The target was the MmyB-like transcription regulator ligand binding domain-containing protein from Streptosporangiaceae, possibly a single domain of it.

Target sequence: MVLDSIARALRLNQTERDHLFALAGPILVPVRRHAGAWQRVSPLTYELLDALERADIPACVFNHCLDILAANRPFWALHMRQDARPARDNSLPRFFFLDPDSRRLYLDWEHVATDVTAMLHFALGRHPDDPRLNELIGELLENEDFRRVWAAHHVYERASGTIAFHHPIVGDFSINYQLLRLPGDPEQFLFACTAAQGSLSASALKRLAKWAGTRGHPSHN

Starting minibinder sequence: DDDYDFLRDFLALYLELNDFSEEDKRELYRLFDRFFREYRRRNGDFGNYMSFFREFREIVDEFRRSR

A model of the two together, with the target as the first chain:
């Protein structure tokens, strides 16, 4: 098998072999044939986002291109944004590299930018002919910072991590996140945020999440 | 206007966290309303709210210095 030959040539250990064969996932997992299927978020996933919102947990769903397909109100408040229309304009990589305000939101912008580009490299390996992904990368290559971080050529999929925010309203704090596959929608990932109980970060996140969750969208007279 | 509601709710949180008096909050809400209309006229639609709040915080800082 070609993948076995590659693994031998690169002298991969078992963990690295498992990762390489996971990159071949399209061969083992049915590829959705209808283009719109990638963008549709299940009603049950929306119910989960709503439950996480009621628990004051910022959360979103994104695809392999890191488009934000759906998010709860605490997530948007955390990012000083609101849901853009149409949904395809909710690109996380475009915010990180093309919006100068991103540099003001993240305490360690380089760390997050590295994770974003590593996930785009990983996605390109799995979907080399995806028109949306190639269009996105082509656009981002016009940016000097993207070219630099992209050229470092880190490739990985991140399952969890920490992001430090310089938030204009609630101050400096960090969140821990989990990135979970959605098995019924294999190119969709749930991103959910917490902070350690009793920490200053937990207090900041709670204030922000309660503001977004309990204030909602008030009626206007 | 969703942008207005979002920004006004953020302002409310910011003023509470920084211990403004009720009188000062009322004046800052009036300044906010005027600044929002002016900002929207100059800049159009919002991609995010960071620049708006950066500029408004300068107004808040000047307000404090005048008090």
């Amino acid at each position: 098998m070609v993948l076995d030959s590659i693994a031998r040539a690169l002298r991969l250990n078992q963990t690295e072999r498992d990762h390489l064969f996971a990159l071949a996932g399209p061969i083992l997992v049915p590829v959705r044939r209808h283009a719109g299927a990638w963008q549709r978020v299940s009603p049950l996933t929306y119910e989960l986002l709503d439950a996480l919102e009621r628990a004051d947990i910022p959360a979103c769903v994104f695809n392999h291109c890191l488009d934000i397909l759906a998010a709860n109100r605490p997530f948007w408040a955390l990012h000083m944004r609101q849901d853009a229309r149409p949904a395809r304009d909710n690109s996380l990589p475009r915010f990180f590299f093309l919006d100068p305000d991103s540099r003001r939101l993240y305490l360690d912008w380089e760390h997050v930018a590295t994770d974003v580009t590593a996930m785009l490299h990983f996605a390109l390996g799995r979907h080399p002919d995806d028109p949306r992904l190639n269009e996105l990368i082509g656009e981002l290559l016009e940016n000097e910072d993207f070219r630099r971080v992209w050229a470092a050529h880190h490739v990985y999929e991140r399952a969890s991590g920490t992001i430090a925010f310089h938030h204009p309203i609630v101050g400096d704090f960090s969140i821990n996140y989990q990135l979970l596959r959605l098995p019924g929608d294999p190119e969709q990932f749930l991103f959910a945020c917490t902070a350690a109980q009793g920490s200053l970060s937990a207090s900041a996140l709670k204030r922000l999440a309660k503001w977004a969750g309990t204030r909602g969208h008030p009626s206007h007279n | 206007d969703d942008d207005y509601d979002f920004l006004r709710d953020f302002l409310a949180l910011y003023l509470e966290l920084n211990d403004f008096s009720e009188e000062d909050k009322r004046e800052l809400y009036r300044l906010f309303d005027r600044f929002f209309r002016e900002y929207r006229r100059r800049n159009g639609d919002f991609g995010n709210y960071m620049s708006f709040f950066r500029e408004f915080r300068e107004i808040v800082d000047e307000f404090r210095r005048s008090r």

All structures and binding outcomes here were computed, and none was measured in an experiment.

## Design 1: F10I/R57L

Binder Phe10, in helix 1, packed against target Ala77, Met80, His167, Ile169, Leu208 and Trp211. Binder Arg57, in helix 3, only grazed target Pro168. With both swapped, predicted binding was reduced, and the starting design remained the incumbent. No reliable pose emerged. Isoleucine may have fitted the broad hydrophobic patch poorly, but the two swaps could not be judged separately.

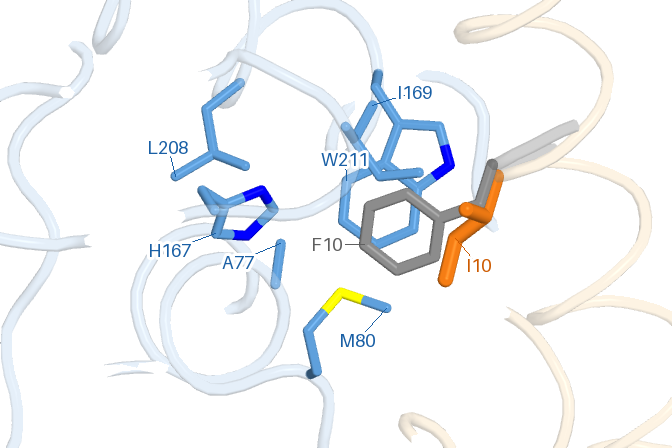
F10I beside target Ala77, Met80, His167, Ile169, Leu208 and Trp211, with the old side chain gray, the new one orange and target residues blue. These views use one predicted model apiece and draw its polar contacts as dashes; the text counts only contacts that most of the models share.

## Design 2: L17F/Y49R

Binder Leu17, in helix 1, lay against target Val170 and Arg207. Binder Tyr49, in the loop before helix 3, packed on target Met80, Arg81 and Gln82, with a backbone-to-backbone hydrogen bond to Met80 and another hydrogen bond to Gln82. The pair was far inferior by the score and was dropped. The complex could not be modelled with confidence. A positive charge beside target Arg81 may have been unfavorable, or the larger ring at position 17 may not have fitted.

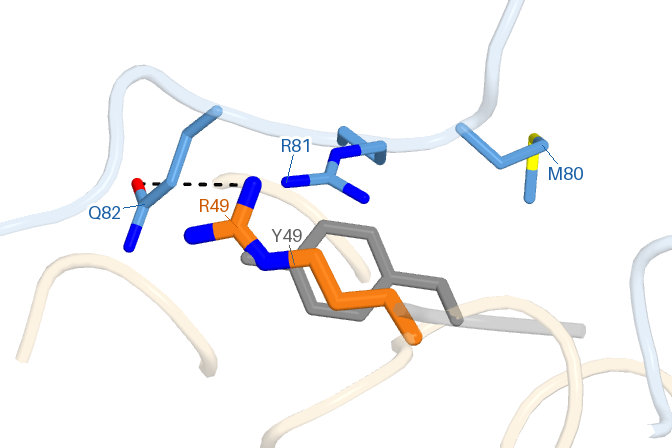
Y49R with target Met80, Arg81 and Gln82.

## Design 3: D3Y

Binder Asp3, near the start of helix 1, hydrogen-bonded to target Gln82. Tyrosine here was predicted to diminish binding sharply, so the incumbent stood. There was no dependable pose to inspect. Aspartate often stabilizes the first turn of a helix, and its charge may also have suited this arginine-rich stretch of the target.

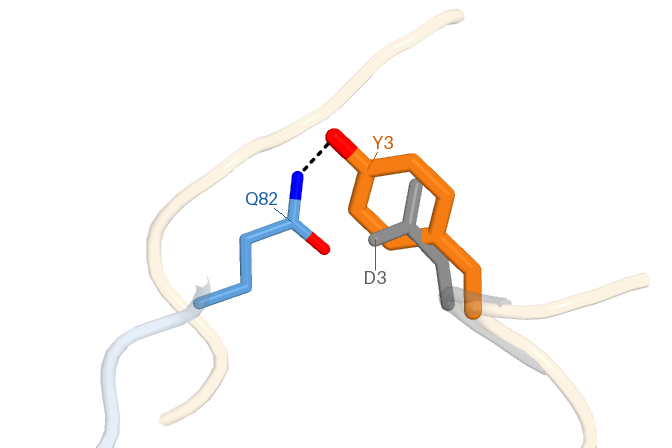
D3Y next to target Gln82.

## Design 4: S51R

Binder Ser51, in helix 3, donated a hydrogen bond to target Asp101. Predicted binding was essentially unchanged by the swap, which was not kept. Arg51 hardly reached Asp101 and formed no salt bridge. Binder Asn48 also lost its contacts with Asp101, and binder Phe6 its packing on target Trp211. These contacts seemed dispensable, and placing an opposite charge nearby brought no evident gain.

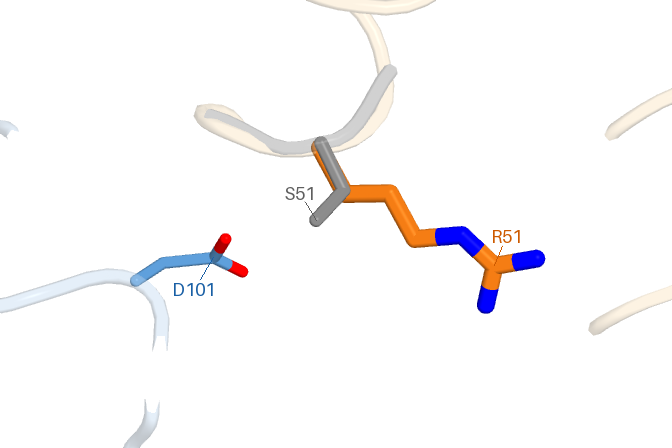
S51R next to target Asp101.

## Design 5: R57A

This swap shortened binder Arg57, whose only contact was a faint one with target Pro168. The predicted effect was negative, and arginine stayed. The model gave no trustworthy pose, and so light a contact did not explain the loss. The result did suggest that losing Arg57 could have contributed to the decline in design 1, leaving the effect of F10I uncertain.

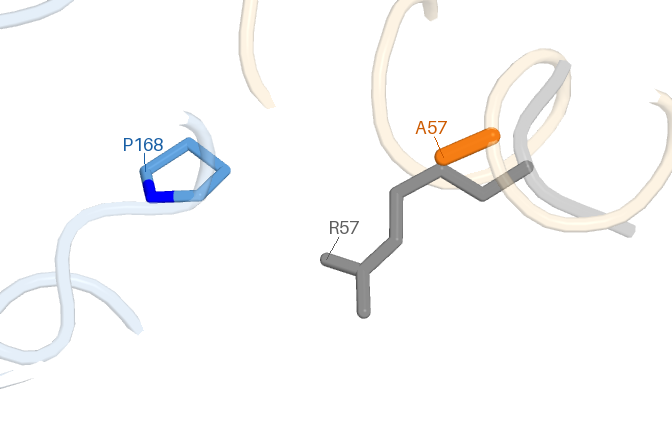
R57A near target Pro168.

## Design 6: F6Y

Binder Phe6, in helix 1, rested on target Arg81, Gln82 and Trp211. The tyrosine variant was superior by the score and became the incumbent. Tyr6 kept those contacts, added packing on target Arg215 and hydrogen-bonded to the backbone of Arg81. The added hydroxyl probably anchored the ring at a partly polar site. The gain came even though binder Asp3 lost its bond to target Gln82 and binder Asn48 its packing on target Asp101, so that one bond was unlikely to explain design 3.

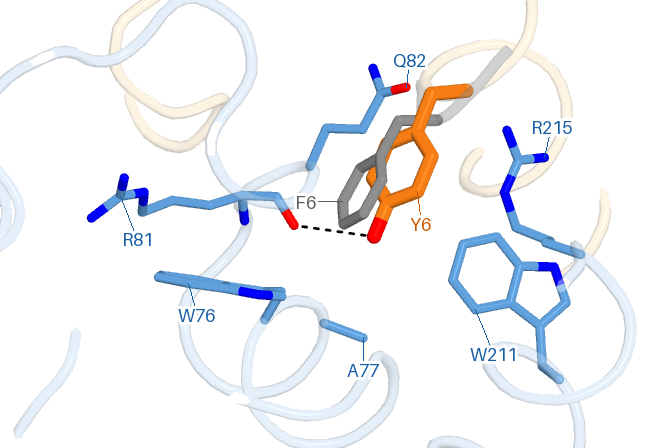
F6Y among target Trp76, Ala77, Arg81, Gln82, Trp211 and Arg215.

## Design 7: D2E/Y6F

Binder Asp2, in helix 1, brushed target Gln82 and Arg85, while binder Tyr6 held the backbone bond and packing just described. Together the swaps were predicted to diminish binding, and neither was carried forward. Glu2 scarcely touched Gln82, and Phe6 made only marginal contact with target Trp76, Ala77 and Arg81. The two contacts lost in design 6 returned without rescuing the result. This agreed with a useful role for the tyrosine hydroxyl, although D2E may have contributed.

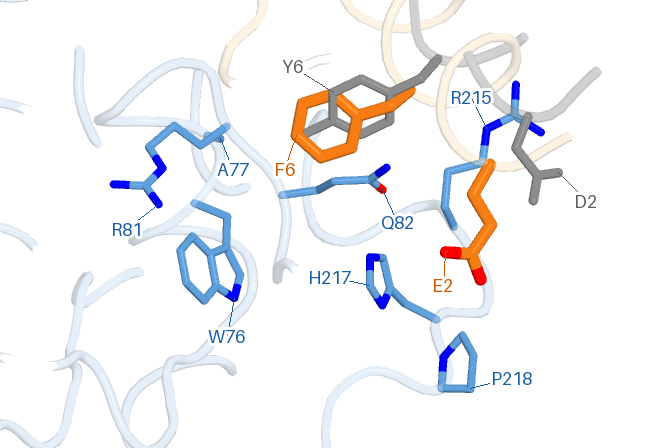
Y6F and D2E, with target residues including Trp76, Ala77, Arg81, Gln82 and Arg215.

## Design 8: Y14H

Binder Tyr14, in helix 1, packed against target Ile169. With histidine in its place, predicted binding was reduced, so tyrosine was retained. His14 made little contact with Ile169. The smaller, more polar ring probably covered this hydrophobic side chain less well.

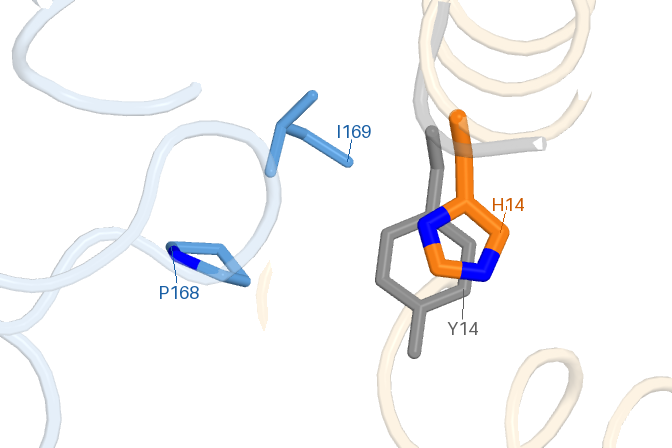
Y14H beside target Pro168 and Ile169.

## Design 9: M50L

Binder Met50, at the start of helix 3, lay among target Met80, Asp101, Arg104, Leu105 and Pro168. Leucine was predicted to boost binding greatly, and this design took over as the incumbent, carrying F6Y and M50L. Leu50 packed on Met80 and Asp101 and newly on target Phe95, while the other contacts fell away. A compact, branched and less flexible side chain may have seated better against Met80 and Phe95, with fit mattering more than reach.

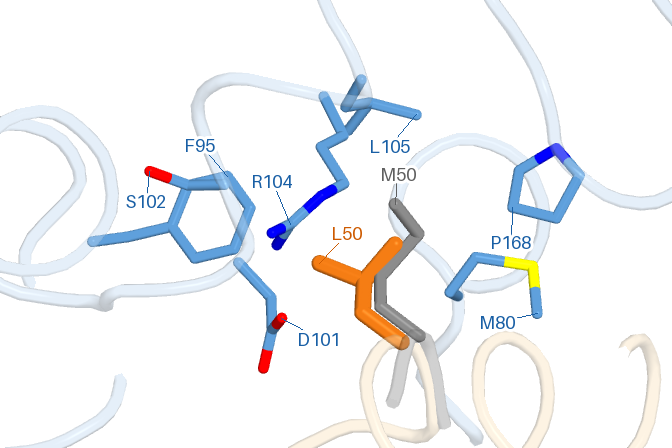
M50L among target Met80, Phe95, Asp101, Arg104, Leu105 and Pro168.

## Design 10: G47A/F53W

Binder Gly47, in the loop, barely met target Arg81, and binder Phe53, in helix 3, packed on target Met80 and Ile169. The combination proved inferior by the score and was set aside. Ala47 lightly touched target Arg81 and Asp89, while Trp53 kept the old packing and added target Pro168. The contacts did not account for the decline. The loop may have needed glycine's flexibility, or the indole may have crowded its neighbors.

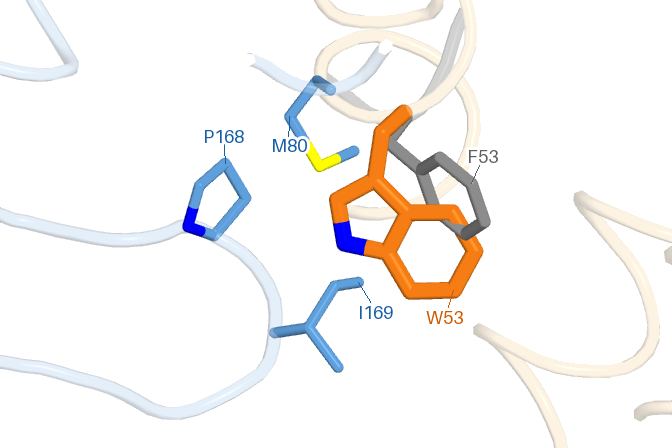
F53W against target Met80, Pro168 and Ile169.

## Design 11: Y6L

Binder Tyr6 bonded to the backbone of target Arg81 and packed on target Arg81, Gln82, Trp211 and Arg215. The predicted effect of leucine was strongly negative, and the incumbent was kept. Leu6 still touched Gln82, Trp211 and Arg215 but lost both interactions with Arg81. Binder Asp9 also stopped packing on Arg215. Considered alongside phenylalanine, this suggested that the site favored an aromatic ring bearing a hydrogen-bond donor.

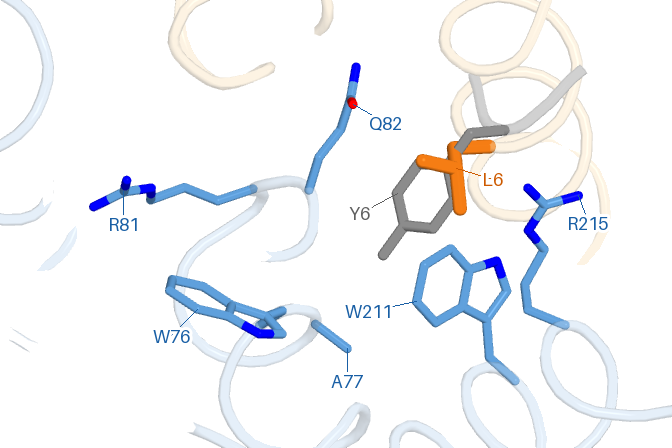
Y6L among target Trp76, Ala77, Arg81, Gln82, Trp211 and Arg215.

## Design 12: Y14D

Binder Tyr14, lying on target Ile169, was swapped for aspartate. Predicted binding was severely reduced, and tyrosine again stayed. No confident placement was found. A short, charged side chain would offer little to an isoleucine, which fitted the milder loss with histidine: the further position 14 moved from a large, mostly hydrophobic ring, the worse it fared.

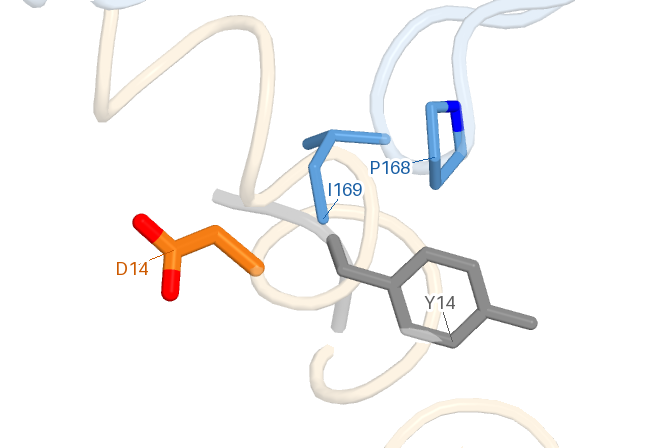
Y14D laid onto the incumbent's pose, beside target Pro168 and Ile169.

## Design 13: G47Q/N48Y

In the binder loop, Gly47 skimmed target Arg81, while Asn48 packed on Arg81 and hydrogen-bonded to target Asp99. This design was far inferior by the score and was discarded. Gln47 packed on target Asp89 and bonded to its backbone. Tyr48 packed on target His79, Arg81 and Phe95 and bonded to Arg81, but lost the Asp99 bond. The binder's Phe46 and Ser51 gained backbone bonds to target Arg85 and Asp101, respectively.

These added contacts did not explain the outcome. Glycine and asparagine both tolerate unusual backbone angles, so replacing them may have strained the loop. Both designs that replaced Gly47 fared worse, though neither isolated that swap.

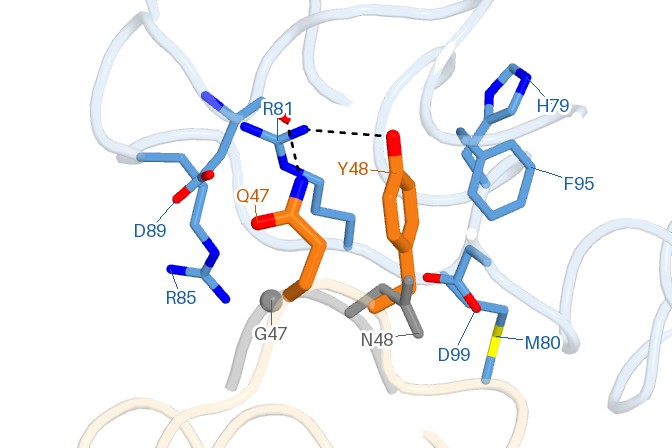
N48Y and G47Q, with target residues including His79, Arg81, Asp89, Phe95 and Asp99.

## Design 14: L50W

Binder Leu50 sat against target Met80, Phe95 and Asp101. Tryptophan was predicted to diminish binding substantially, leaving leucine in place. Trp50 kept those contacts and also reached target Arg104, Leu105 and Pro168, much as methionine had. The indole was probably too bulky for the site, so that touching more residues did not mean fitting better.

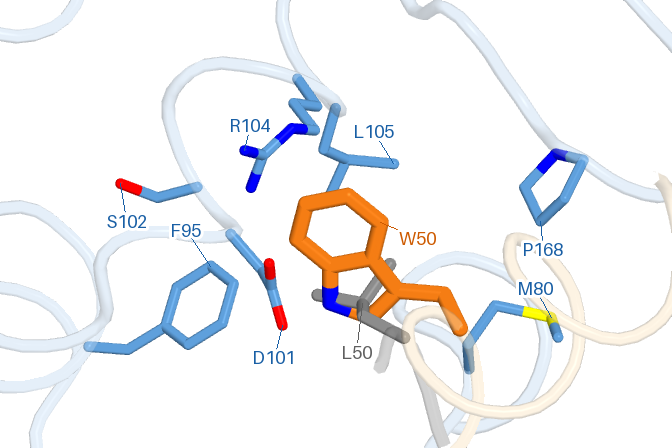
L50W among target Met80, Phe95, Asp101, Arg104, Leu105 and Pro168.

## Design 15: F46I/L50A

Binder Phe46, in the loop, had no consistent target contact, whereas binder Leu50 packed on target Met80, Phe95 and Asp101. The predicted effect of the two swaps was negative, and the incumbent held. Ile46 likewise made no steady contact, and Ala50 retained only Met80. Binder Ser51 gained a bond to Asp101, while binder Asn48 lost its packing on target Arg81. Alanine probably underfilled the site that tryptophan had seemed to overfill, although F46I could also have disturbed the binder's fold.

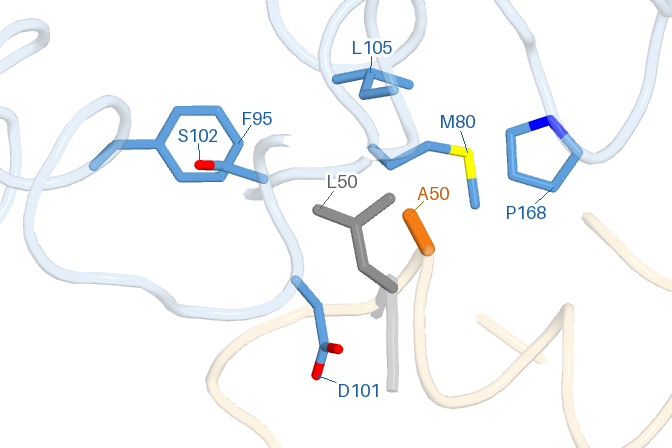
L50A among target Met80, Phe95, Asp101, Leu105 and Pro168.

## Design 16: F10L/R54Y

In the incumbent, binder Phe10 packed on target Ala77, Met80, Ile169, Leu208 and Trp211. Binder Arg54, in helix 3, formed a salt bridge with target Asp101 but also lay against the like-charged target Arg104. Predicted binding was improved, and both swaps were kept.

Leu10 packed on just Met80, Ile169 and Trp211. Tyr54 gave up the salt bridge, packed on target Arg104, His166 and Pro168, and hydrogen-bonded to the His166 backbone. Binder Phe53 and Arg57 gained packing on Pro168, and binder Ser51 a backbone bond to Asp101. Relief of charge repulsion and closer seating of helix 3 were plausible reasons, but neither swap was tested alone.

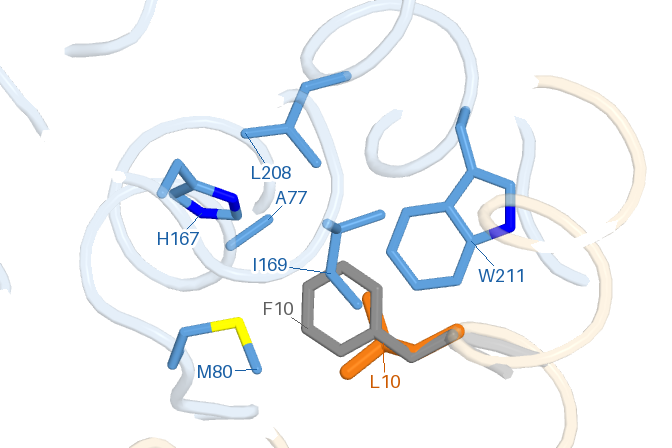
F10L with target Ala77, Met80, His167, Ile169, Leu208 and Trp211.

## What the predictions favored

Design 16 was the best overall, carrying F6Y/F10L/M50L/R54Y. It was far superior to the starting design by the score, and its interface was predicted with confidence.

Final sequence: DDDYDYLRDLLALYLELNDFSEEDKRELYRLFDRFFREYRRRNGDFGNYLSFFYEFREIVDEFRRSR

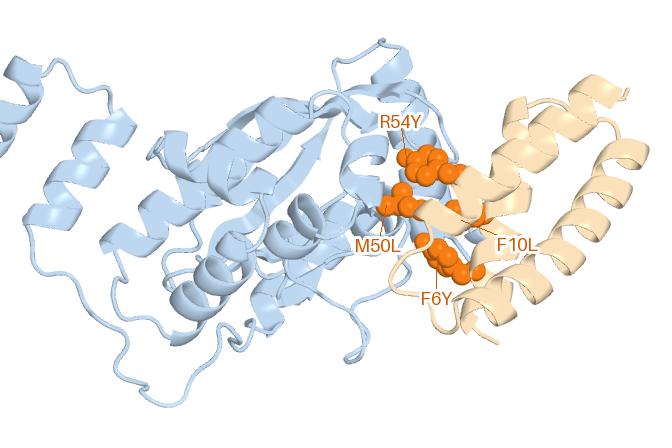
The whole final complex, with the target pale blue, the binder pale orange and the side chains that differ from the start as orange spheres.

The predictions favored hydrophobic cover over target Met80, Pro168, Ile169 and Trp211, supplied by binder Leu10, Leu13, Tyr14, Leu50 and Phe53, with binder Leu17 alongside on target Val170 and Arg207. The clearest preferences were for a medium, branched side chain at binder position 50, near target Phe95, and a large aromatic ring at position 14. Position 10 accommodated leucine or phenylalanine.

Around this patch, the models favored tyrosines that both packed and bonded to the target backbone: binder Tyr6 to Arg81 and, on the evidence of a paired swap, binder Tyr54 to His166. In the final model, binder Asp2, Asp3 and Asp9 formed salt bridges with the target's arginines at 85, 88 and 215. The binder's Gly47, Asn48 and Tyr49 loop, including the Tyr49 backbone bond to target Met80, seemed best left intact, though it was only tested in paired swaps. Binder Arg57, which ended up bonded to the backbone of target Pro168, also appeared worth keeping.

The predictions argued against tyrosine at binder position 3, loss of the ring or hydroxyl at 6, smaller polar residues at 14 and excess bulk at 50. More tentatively, they disfavored a very small residue at 50 and positive charge beside target Arg81 or Arg104. Extra contacts alone were a poor guide to predicted binding.